# A helical minibinder against a DUF3224 domain

The starting design is an 85-residue minibinder that lays two helices across the β-strands of its target, a DUF3224 domain-containing protein from the PVC group. All structures and binding outcomes here come from prediction, and none has been measured.

Target sequence: MRLTIEAEVTLTGVFMEKDQIILNYEGEIGKYGHVFFNHKLTPSDSQETKGSFTGFARTVLNDGGSIQGTLSGVWKRSGPNFRIHSLDDAIGIEDQNYVEITVDIITKNGSLKLFNLYEHW

Starting binder: TLEEFLRELKALVNIVIDLLSEEDFPPSSANSEAEEELEQFAQRLIRLLQAFKKVAEEEGDEDLARFYAEQAQRLIDKLEERANQ

Structure prediction before any mutation:
């Protein structure tokens, strides 16, 4: 049984708001198919180098189904390089995942590791 | 791997504790959206760690159960510290 998924993800948008940084992504993430997701990052320091986030994910499956997920976690950055630590719940199925993303907001390229929490018990 | 997962989970707990500890200024608002969001995430992480502890105990892995219990307790202690402010 595979304990992790590794995938490449792409930022489709970076929005700099007064009180938030919003990262929008897409990627092909293993059994979940093509996923669109976001992180609404809330800084907790005045230099905006770290904080928490919430987010949401949605995929469209080839059989016409859809999986939705709620995302939450913490983040840090060094310059344009963000490291995201996420706990994700898939709505309607009993998948919970720990997800780690490293993304460069200038190049808009990122990588994702996913650990299925039910397979690490 | 399990070892990689446990290392990442411990690192996550450390990050959350650091965020809960680092206030450059005295809190002027206990209901700030950022602090609420962080505390909600910490509570969710505690519940996850306690669930993992229970499963590890049911499987007889005492070292793993202790690891999860210790990480959960670190977060619980930190939240209790903040509540006493």
């Amino acid at each position: 049984m595979r304990l992790t998924i590794e995938a490449e993800v792409t930022l489709t948008g970076v929005f700099m708001e007064k009180d938030q940084i919003i990262l929008n992504y897409e990627g092909e993430i293993g059994k979940y198919g093509h996923v669109f997701f976001n992180h609404k990052l809330t800084p907790s320091d005045s230099q905006e180098t770290k904080g928490s986030f919430t987010g949401f994910a949605r995929t469209v499956l080839n059989d016409g189904g859809s999986i939705q997920g709620t995302l939450s976690g913490v983040w840090k950055r060094s310059g344009p390089n963000f490291r995201i630590h996420s706990l994700d719940d898939a709505i309607g199925i009993e998948d919970q995942n720990y997800v780690e993303i490293t993304v460069d907001i200038i190049t808009k390229n990122g990588s994702l590791k996913l650990f299925n929490l039910y397979e690490h018990w | 791997t399990l070892e990689e997962f446990l290392r990442e989970l411990k690192a996550l707990v450390n990050i959350v504790i650091d965020l809960l500890s680092e206030e450059d200024f005295p809190p002027s608002s206990a209901n700030s959206e950022a602090e609420e969001e962080l505390e909600q995430f910490a509570q969710r992480l505690i519940r996850l760690l306690q669930a993992f502890k229970k499963v590890a105990e049911e499987e007889g892995d005492e070292d793993l159960a202790r690891f999860y219990a210790e990480q959960a307790q670190r977060l619980i202690d930190k939240l209790e510290e903040r509540a006493n402010q």

Along helix 1, binder Phe5 meets target Phe115 and Leu117, Leu12 meets target His85 and Tyr98, and Ile15, Val16 and Leu19 gather around target Val74. On helix 2, Phe41 covers target Ser72, Gly73, Val74 and Leu87, flanked by polar contacts from binder Glu37 and Arg44.

Each mutant is compared with the parent sequence, the best design up to that point. Substitutions are always in the binder.

## Ile15Lys, Phe41Gln, Leu45Asn

Ile15 and Phe41 both rest on target Val74, and Leu45 grazes target Leu87. The mutant is predicted to bind much worse, and no reliable pose emerges. Three polar replacements probably strip the hydrophobic face of its grip.

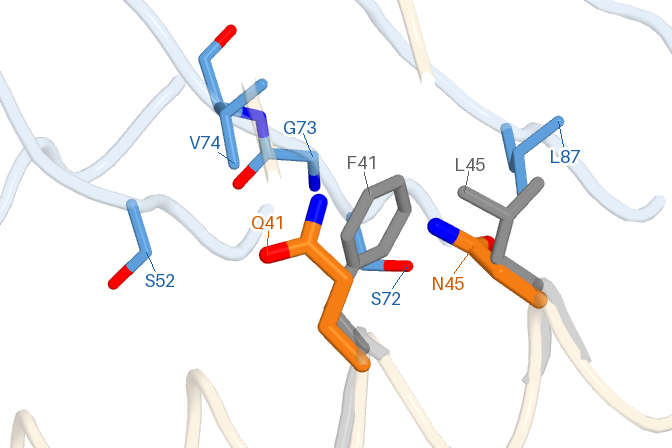
Phe41Gln and Leu45Asn overlaid on the parent pose near target Val74 and Leu87, with old side chains gray, new ones orange and target residues blue. The close-ups each come from a single predicted structure, whose polar contacts are dashed; the text follows the consensus of the predictions, so the two can differ.

## Glu4Gln, Leu19Tyr, Phe41Gln, Phe52Pro

Glu4 pairs with target Lys113, Leu19 and Phe41 share target Val74, and Phe52 touches target Leu117 and Trp121. Predicted binding is far weaker. The Lys113 salt bridge disappears, and Gln41 hydrogen-bonds to target Ser72 and nearby backbone but leaves Val74 and Leu87. The new bonds seem poor compensation, and proline may also distort helix 2.

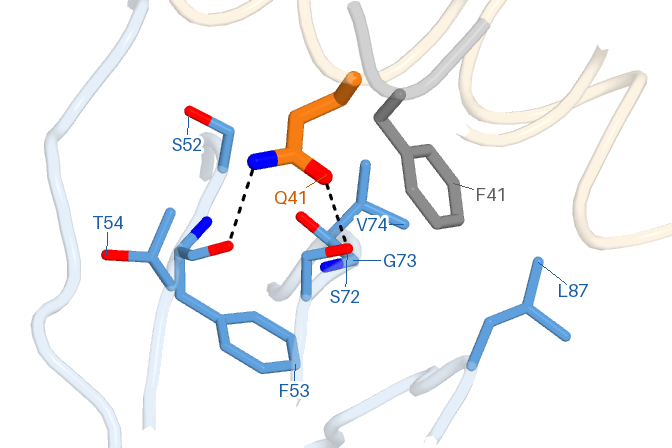
Phe41Gln beside target Ser72, Gly73, Val74 and Leu87.

## Phe5Leu, Glu8Ser, Phe52Leu, Val55Glu

Phe5 lies against target Phe115, and Glu8 sits near target Glu100, a like charge. Phe52 and Val55 touch target Trp121. This mutant is predicted to bind better and becomes the parent sequence. Ser8 hydrogen-bonds to Glu100, Glu55 pairs with target Arg2, and Leu5 and Leu52 reach target Tyr98 and Tyr118, respectively. Relief of charge repulsion is a plausible contributor.

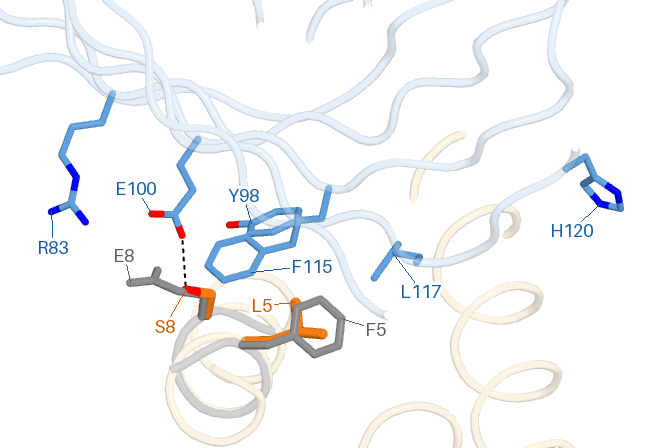
Phe5Leu and Glu8Ser near target Tyr98, Glu100 and Phe115.

## Ile15Met, Leu19Ile, Glu55Val

Ile15 and Leu19 flank target Val74, while Glu55 pairs with target Arg2. Predicted binding is about the same, so the parent stays. Met15 adds target Trp75, Ile19 leaves target Lys50, and the Arg2 salt bridge goes. That bridge may be dispensable, or gains and losses may cancel.

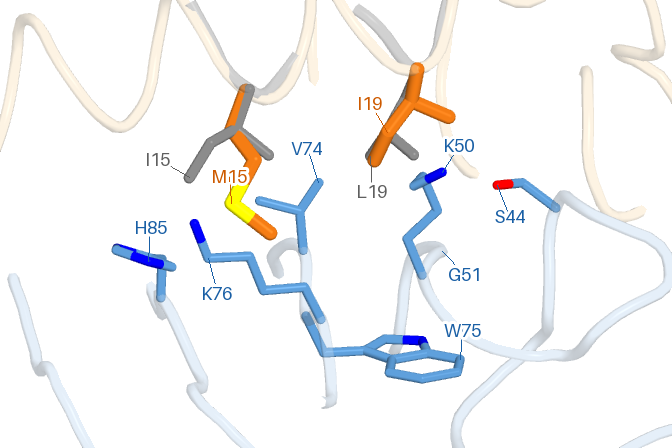
Ile15Met and Leu19Ile around target Lys50, Val74 and Trp75.

## Leu5Phe, Ala11Gly, Leu12Ala

Leu5 touches target Tyr98, Phe115 and Leu117, Ala11 has no lasting contact, and Leu12 lies on target His85 and Tyr98. Predicted binding is stronger, and all three substitutions carry forward. Phe5 adds target Met1, and the backbone of binder Ser8 now hydrogen-bonds to His85 and Tyr98. Smaller residues at 11 and 12 may let helix 1 settle closer.

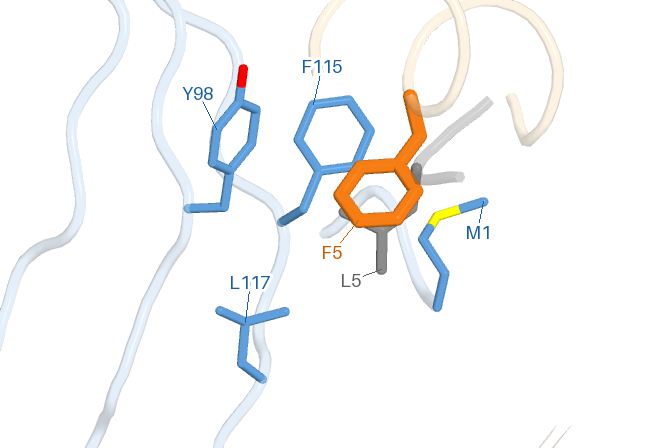
Leu5Phe among target Met1, Tyr98, Phe115 and Leu117.

## Phe5Tyr, Leu19Tyr, Phe41Arg

Phe5 sits against target Phe115, Leu19 against target Gly51 and Val74, and Phe41 over target Val74 and Leu87. The mutant is predicted to bind far worse and cannot be placed with confidence. Burying arginine's charge on a largely nonpolar patch is a likely cost, though either tyrosine could contribute.

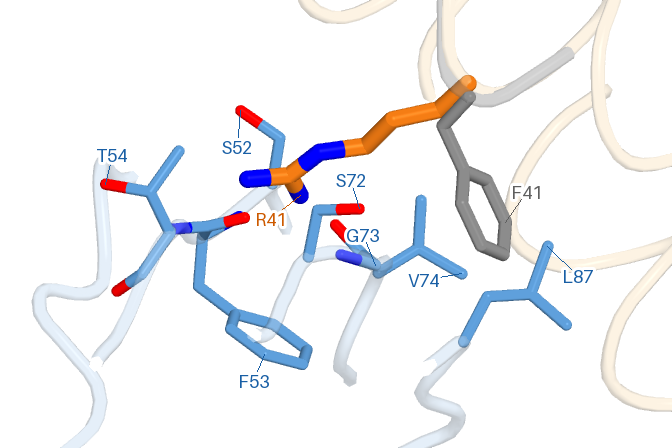
Phe41Arg overlaid on the parent pose by target Gly73, Val74 and Leu87.

## Thr1Glu, Leu19Trp, Glu22Ile, Phe41Ile

Thr1 only skims the target, Leu19 and Phe41 contact target Val74, and Glu22 pairs with target Lys50. Predicted binding weakens. Trp19 lies toward target Ser44 and Ser52, the salt bridge is lost, and Ile41 retains only target Gly73. Neither 19 nor 41 now touches Val74, suggesting that shape matters as well as hydrophobicity.

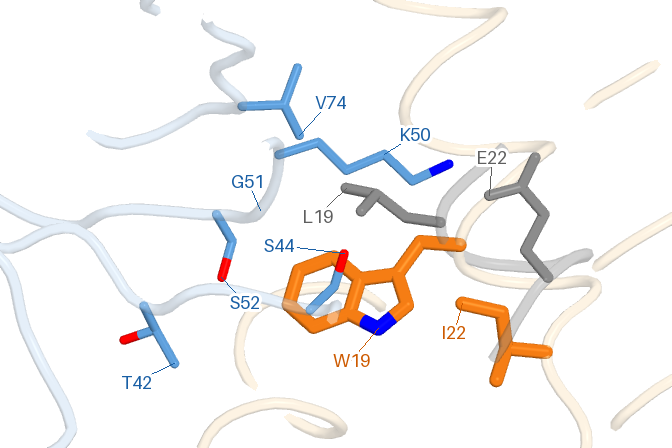
Leu19Trp and Glu22Ile near target Ser44, Lys50 and Val74.

## Leu9Met, Glu22Arg, Leu48Phe, Glu55Gln

Leu9 touches target Tyr98, Glu22 pairs with target Lys50, and Leu48 meets target Leu117 and Trp121. Glu55 is only loosely engaged in this parent. Predicted binding is essentially unchanged, and the parent is kept. Met9 holds Tyr98, Phe48 spreads to target Leu87 and Tyr98, and Arg22 and Gln55 bond to target backbone. These gains may simply offset the lost salt bridge.

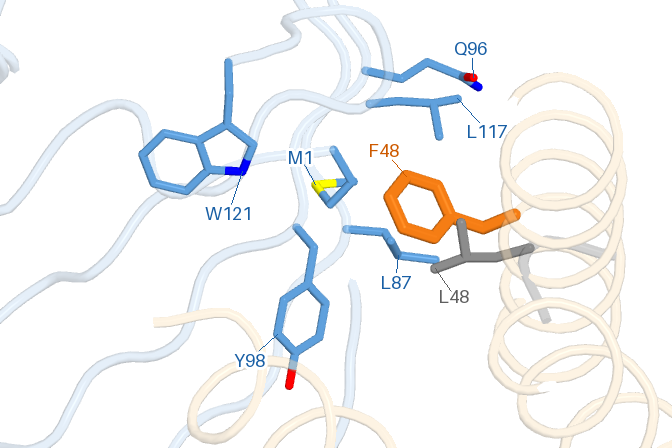
Leu48Phe among target Leu87, Tyr98 and Leu117.

## Glu4Ser, Ala12Ile, Glu23Asp, Leu48Pro

Glu4 pairs with target Lys113, Ala12 touches target His85, Glu23 brushes target Ser44, and Leu48 meets target Leu117. Much weaker binding is predicted. Ile12 reaches target Tyr98, but binder Ser8 loses hydrogen bonds to His85 and Tyr98, and the Lys113 bridge goes. Isoleucine may prop helix 1 away, while Pro48, which leaves Leu117, probably disrupts helix 2.

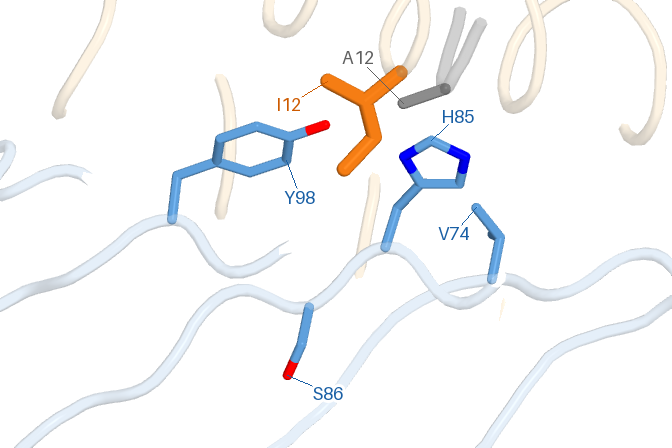
Ala12Ile beside target His85 and Tyr98.

## Leu2Ile, Asp18Asn, Phe41Met, Leu45Trp

Leu2 touches target Met1, and Phe41 spans target Ser72, Gly73, Val74 and Leu87. Asp18 and Leu45 lie just within reach of target Lys50 and Leu87, respectively. The mutant is predicted to bind worse. Met41 keeps only Val74, although Trp45 covers Leu87 and target His85 and Tyr98. Bulk one turn away apparently does not replace the flat ring at 41.

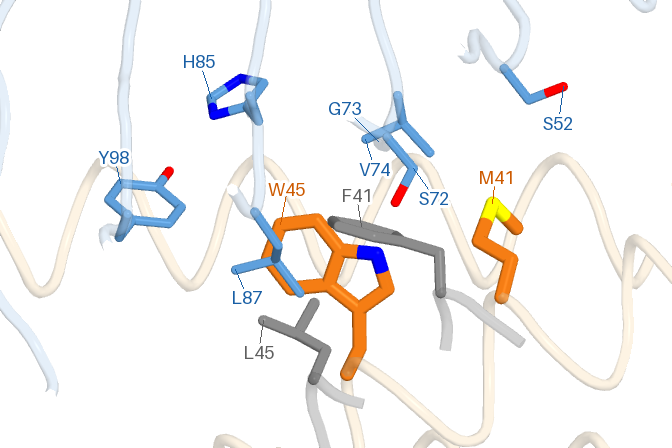
Phe41Met and Leu45Trp over target Val74, His85, Leu87 and Tyr98.

## Ser8Lys, Ile15Val, Glu37Ala, Leu45Arg

Ser8 hydrogen-bonds to target His85, Tyr98 and Glu100. Ile15 rests on target Val74, Glu37 on target Thr54, and Leu45 near target Leu87. Predicted binding falls sharply, with no dependable pose. Lysine might seem a good partner for Glu100, but it may be too long for this spot, and Arg45 brings charge toward a leucine.

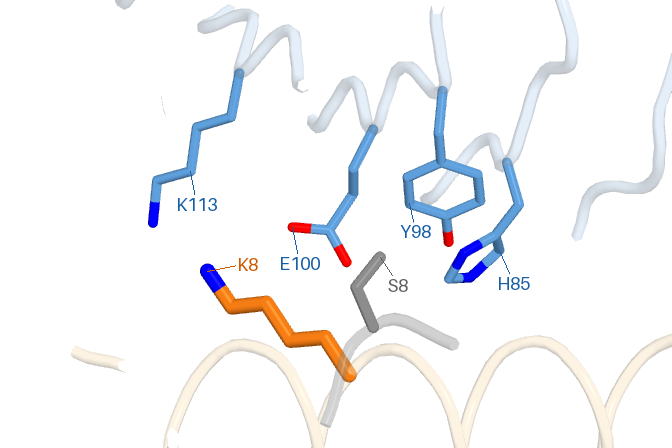
Ser8Lys overlaid on the parent pose near target His85, Tyr98 and Glu100.

## Ser8Ala, Glu23Gly, Glu37Pro, Leu48Gln

Ser8 bonds through its hydroxyl to target Glu100 and its neighbours, and Glu23 skims target Ser44. Glu37 touches target Thr54, and Leu48 target Leu117. Here the prediction is for weaker binding. Ala8 keeps the backbone hydrogen bonds but cannot make the side-chain ones, Pro37 hardly reaches the target, and Gln48 puts an amide against two target leucines. Any of these could cost affinity in the model.

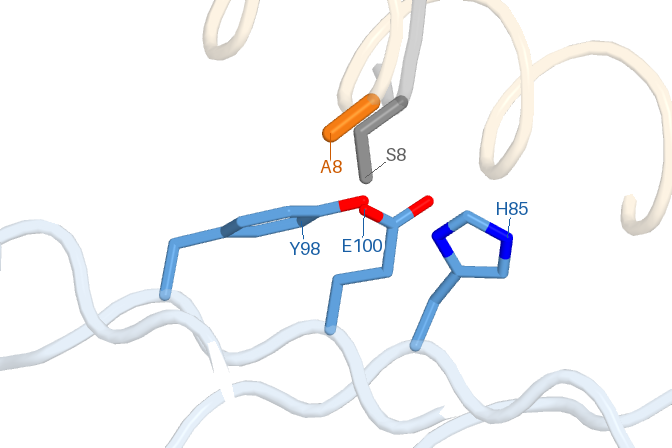
Ser8Ala beside target His85, Tyr98 and Glu100.

## Ile15Leu, Leu19Ile, Glu33Thr, Leu48Val

Ile15 touches target Val74, Trp75 and Lys76, and Leu19 target Lys50, Gly51 and Val74. Glu33 has no regular partner, while Leu48 meets target Leu117 and Trp121. The mutant is predicted to bind better and becomes the parent sequence. Leu15 adds Lys50, Ile19 preserves its position's contacts, and Val48 trades Trp121 for target Leu87. Binder Glu37 regains a hydrogen bond to target Thr42. A snugger aliphatic fit is likely, though no substitution is isolated.

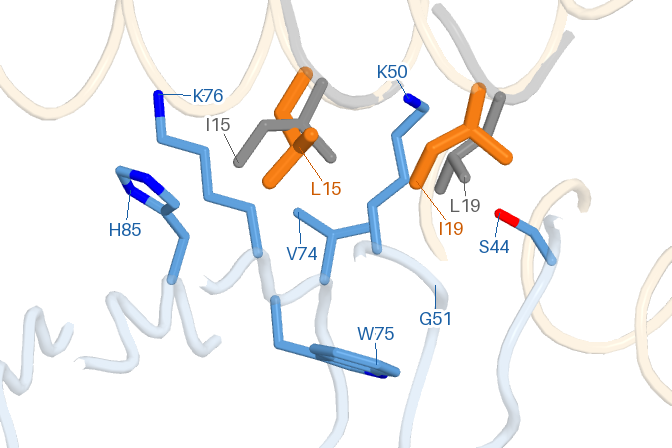
Ile15Leu and Leu19Ile around target Lys50, Gly51 and Val74.

## Glu4His, Ile19Thr, Phe25Ser, Ser29Asp

Glu4 pairs with target Lys113 but lies near target Glu6. Ile19 touches target Lys50, Gly51 and Val74, Phe25 touches target Ser44, and Ser29 grazes target Asp19. Predicted binding holds about level, and the parent remains. Thr19 keeps only Gly51, while His4 bonds to target Glu100 and binder Asp24 gains a backbone bond to target Ser46, perhaps balancing the losses.

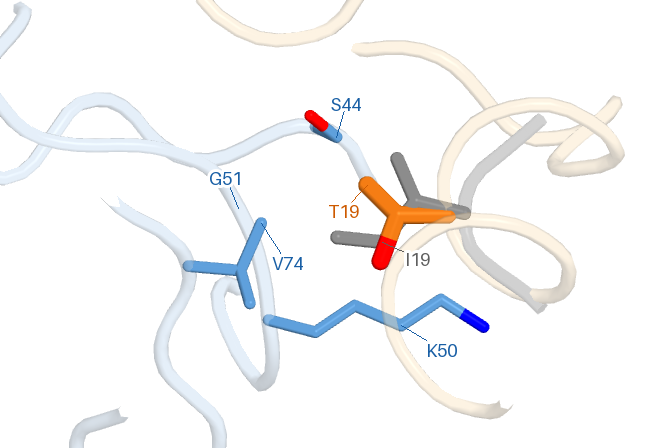
Ile19Thr near target Lys50, Gly51 and Val74.

## Leu38Thr, Ala51Lys, Lys78Ile

Leu38 lightly touches target Ser52 and Val74, whereas Ala51 and Lys78 make no persistent contact. There is little change in predicted binding, so none is retained. Thr38 and Lys51 merely brush the target, and Ile78, on helix 3, stays clear. These positions appear peripheral.

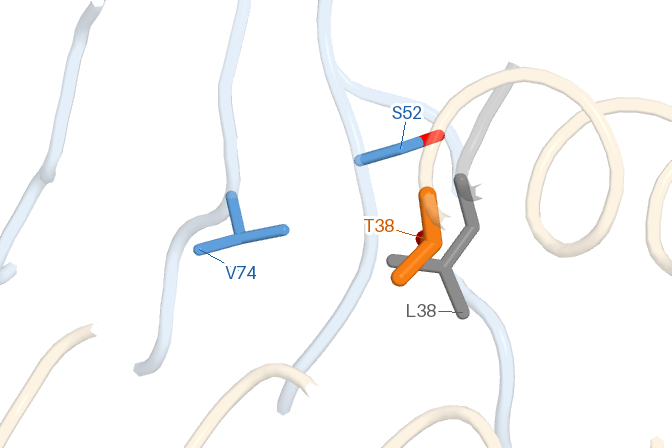
Leu38Thr near target Ser52 and Val74.

## Phe25Val, Pro27Ala, Phe41Asp, Leu52Pro

Phe25 and Pro27 rest on target Ser44, Phe41 covers target Val74 and Leu87, and Leu52 touches target Leu117. The mutant is predicted to bind much worse. Both loop contacts vanish, and Asp41 bonds to target Ser72 and Gly73 but abandons the hydrophobic pair, as glutamine did. That loss and a proline within helix 2 are the likeliest causes.

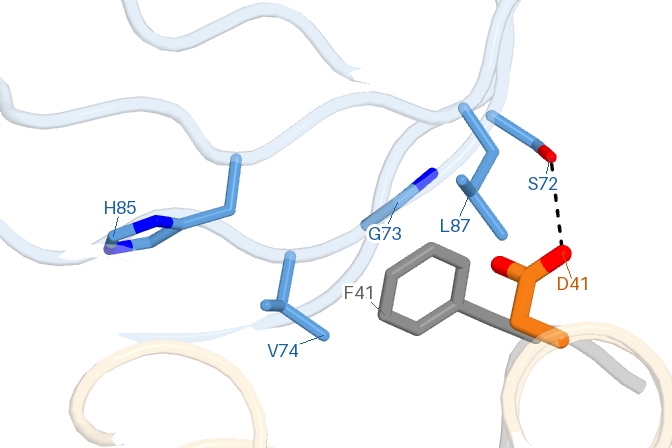
Phe41Asp beside target Ser72, Gly73, Val74 and Leu87.

## Asp18Gly, Asp24Leu, Ala34Val, Glu37Ala

Asp18, Asp24 and Ala34 make only glancing contacts, while Glu37 hydrogen-bonds to target Thr42 and Ser52. Predicted binding is far weaker. The binder shifts, Leu24 reaches target Lys50 and Val74, and Val34 meets Thr42 as Ala37 loses both bonds. Removing this polar anchor while adding bulk nearby may dislodge the helices.

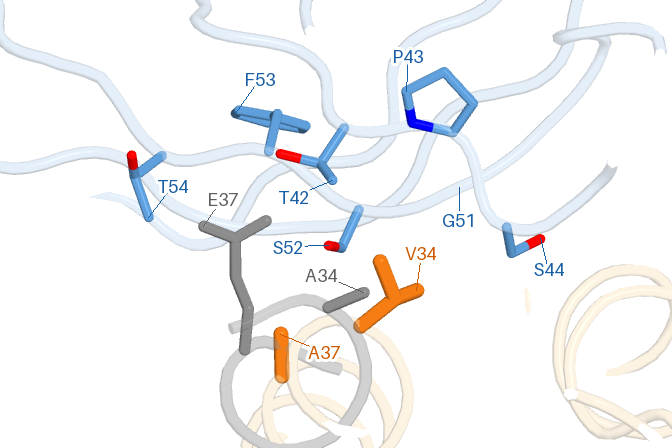
Glu37Ala and Ala34Val near target Thr42, Ser44 and Ser52.

## Ile19His, Glu22Tyr, Asp24Thr, Phe25Ser

Ile19 touches target Gly51 and Val74, Glu22 pairs with target Lys50, and Asp24 and Phe25 lie by target Ser44. This combination is predicted to bind worse. His19 keeps its neighbours and adds bonds to target backbone, while binder Asp18 takes over the Lys50 bridge. Binder Leu15 loses Lys50 and Glu37 loses target Thr42, but the contacts do not clearly explain the decline.

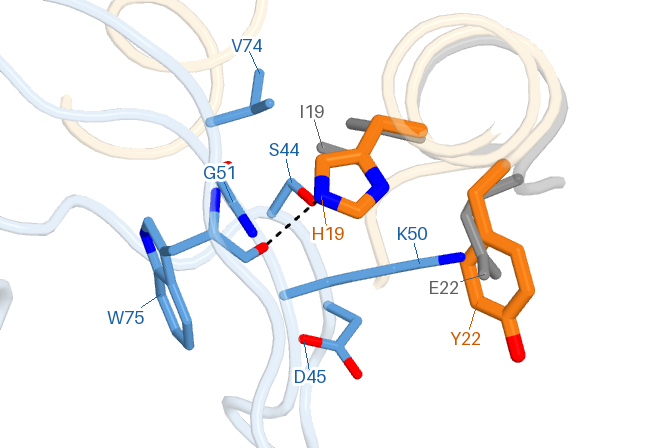
Ile19His and Glu22Tyr near target Asp45, Lys50, Gly51 and Val74.

## Ser8Phe, Leu9Phe, Leu15Met, Ile19Leu

Ser8 hydrogen-bonds to target Tyr98 and Glu100, Leu9 touches Tyr98, and Leu15 and Ile19 flank target Val74. Predicted binding becomes much weaker. Phe8 touches more of the target but loses the hydroxyl bonds, and Phe9 still meets Tyr98. Met15 and Leu19 were tolerated in earlier designs, so crowding by the new rings is the likelier cause.

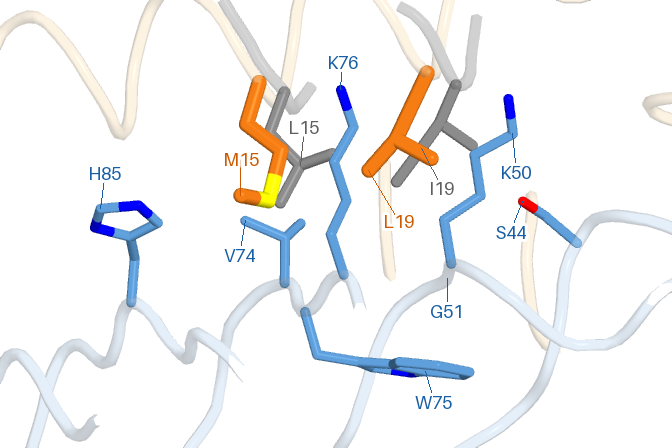
Leu15Met and Ile19Leu around target Lys50, Val74 and His85.

## What the target asks of a binder

The best design overall is the mutant that introduced Ile15Leu, Leu19Ile, Glu33Thr and Leu48Val. It also carries Glu8Ser, Ala11Gly, Leu12Ala, Phe52Leu and Val55Glu. It is predicted to bind far better than the start, with a confidently modelled interface.

Final binder: TLEEFLRSLKGAVNLVIDILSEEDFPPSSANSTAEEELEQFAQRLIRVLQALKKEAEEEGDEDLARFYAEQAQRLIDKLEERANQ

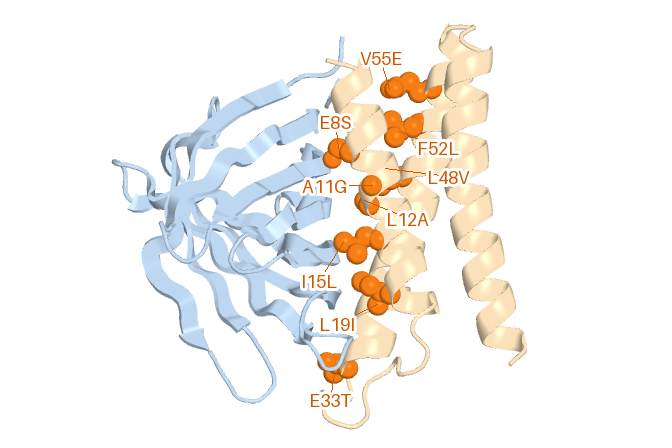
The final complex, with the target pale blue, the binder pale orange and side chains that differ from the start as orange spheres.

Because substitutions come in groups, each positional preference is an inference. On helix 2, the predictions favor phenylalanine at 41 over target Val74 and Leu87, since every mutant replacing it fares worse. They also favor glutamate at 37 for target Thr42 and Ser52, and nonpolar residues at 45, 48 and 52 for target Leu87 and Leu117. Binder Arg44 pairs with target Asp89 but is never varied.

On helix 1, they favor a hydrophobic residue at 5 against target Phe115, serine at 8 for target Tyr98 and Glu100, small residues at 11 and 12 near target His85, and medium aliphatic side chains at 15 and 19 around target Val74. The salt bridges from binder positions 4, 22 and 55 look replaceable.

The predictions disfavor large side chains at 8, rings at 19, charged or polar groups at 41 and 45, and proline within helix 2. Extra contacts alone do not make predicted binding stronger.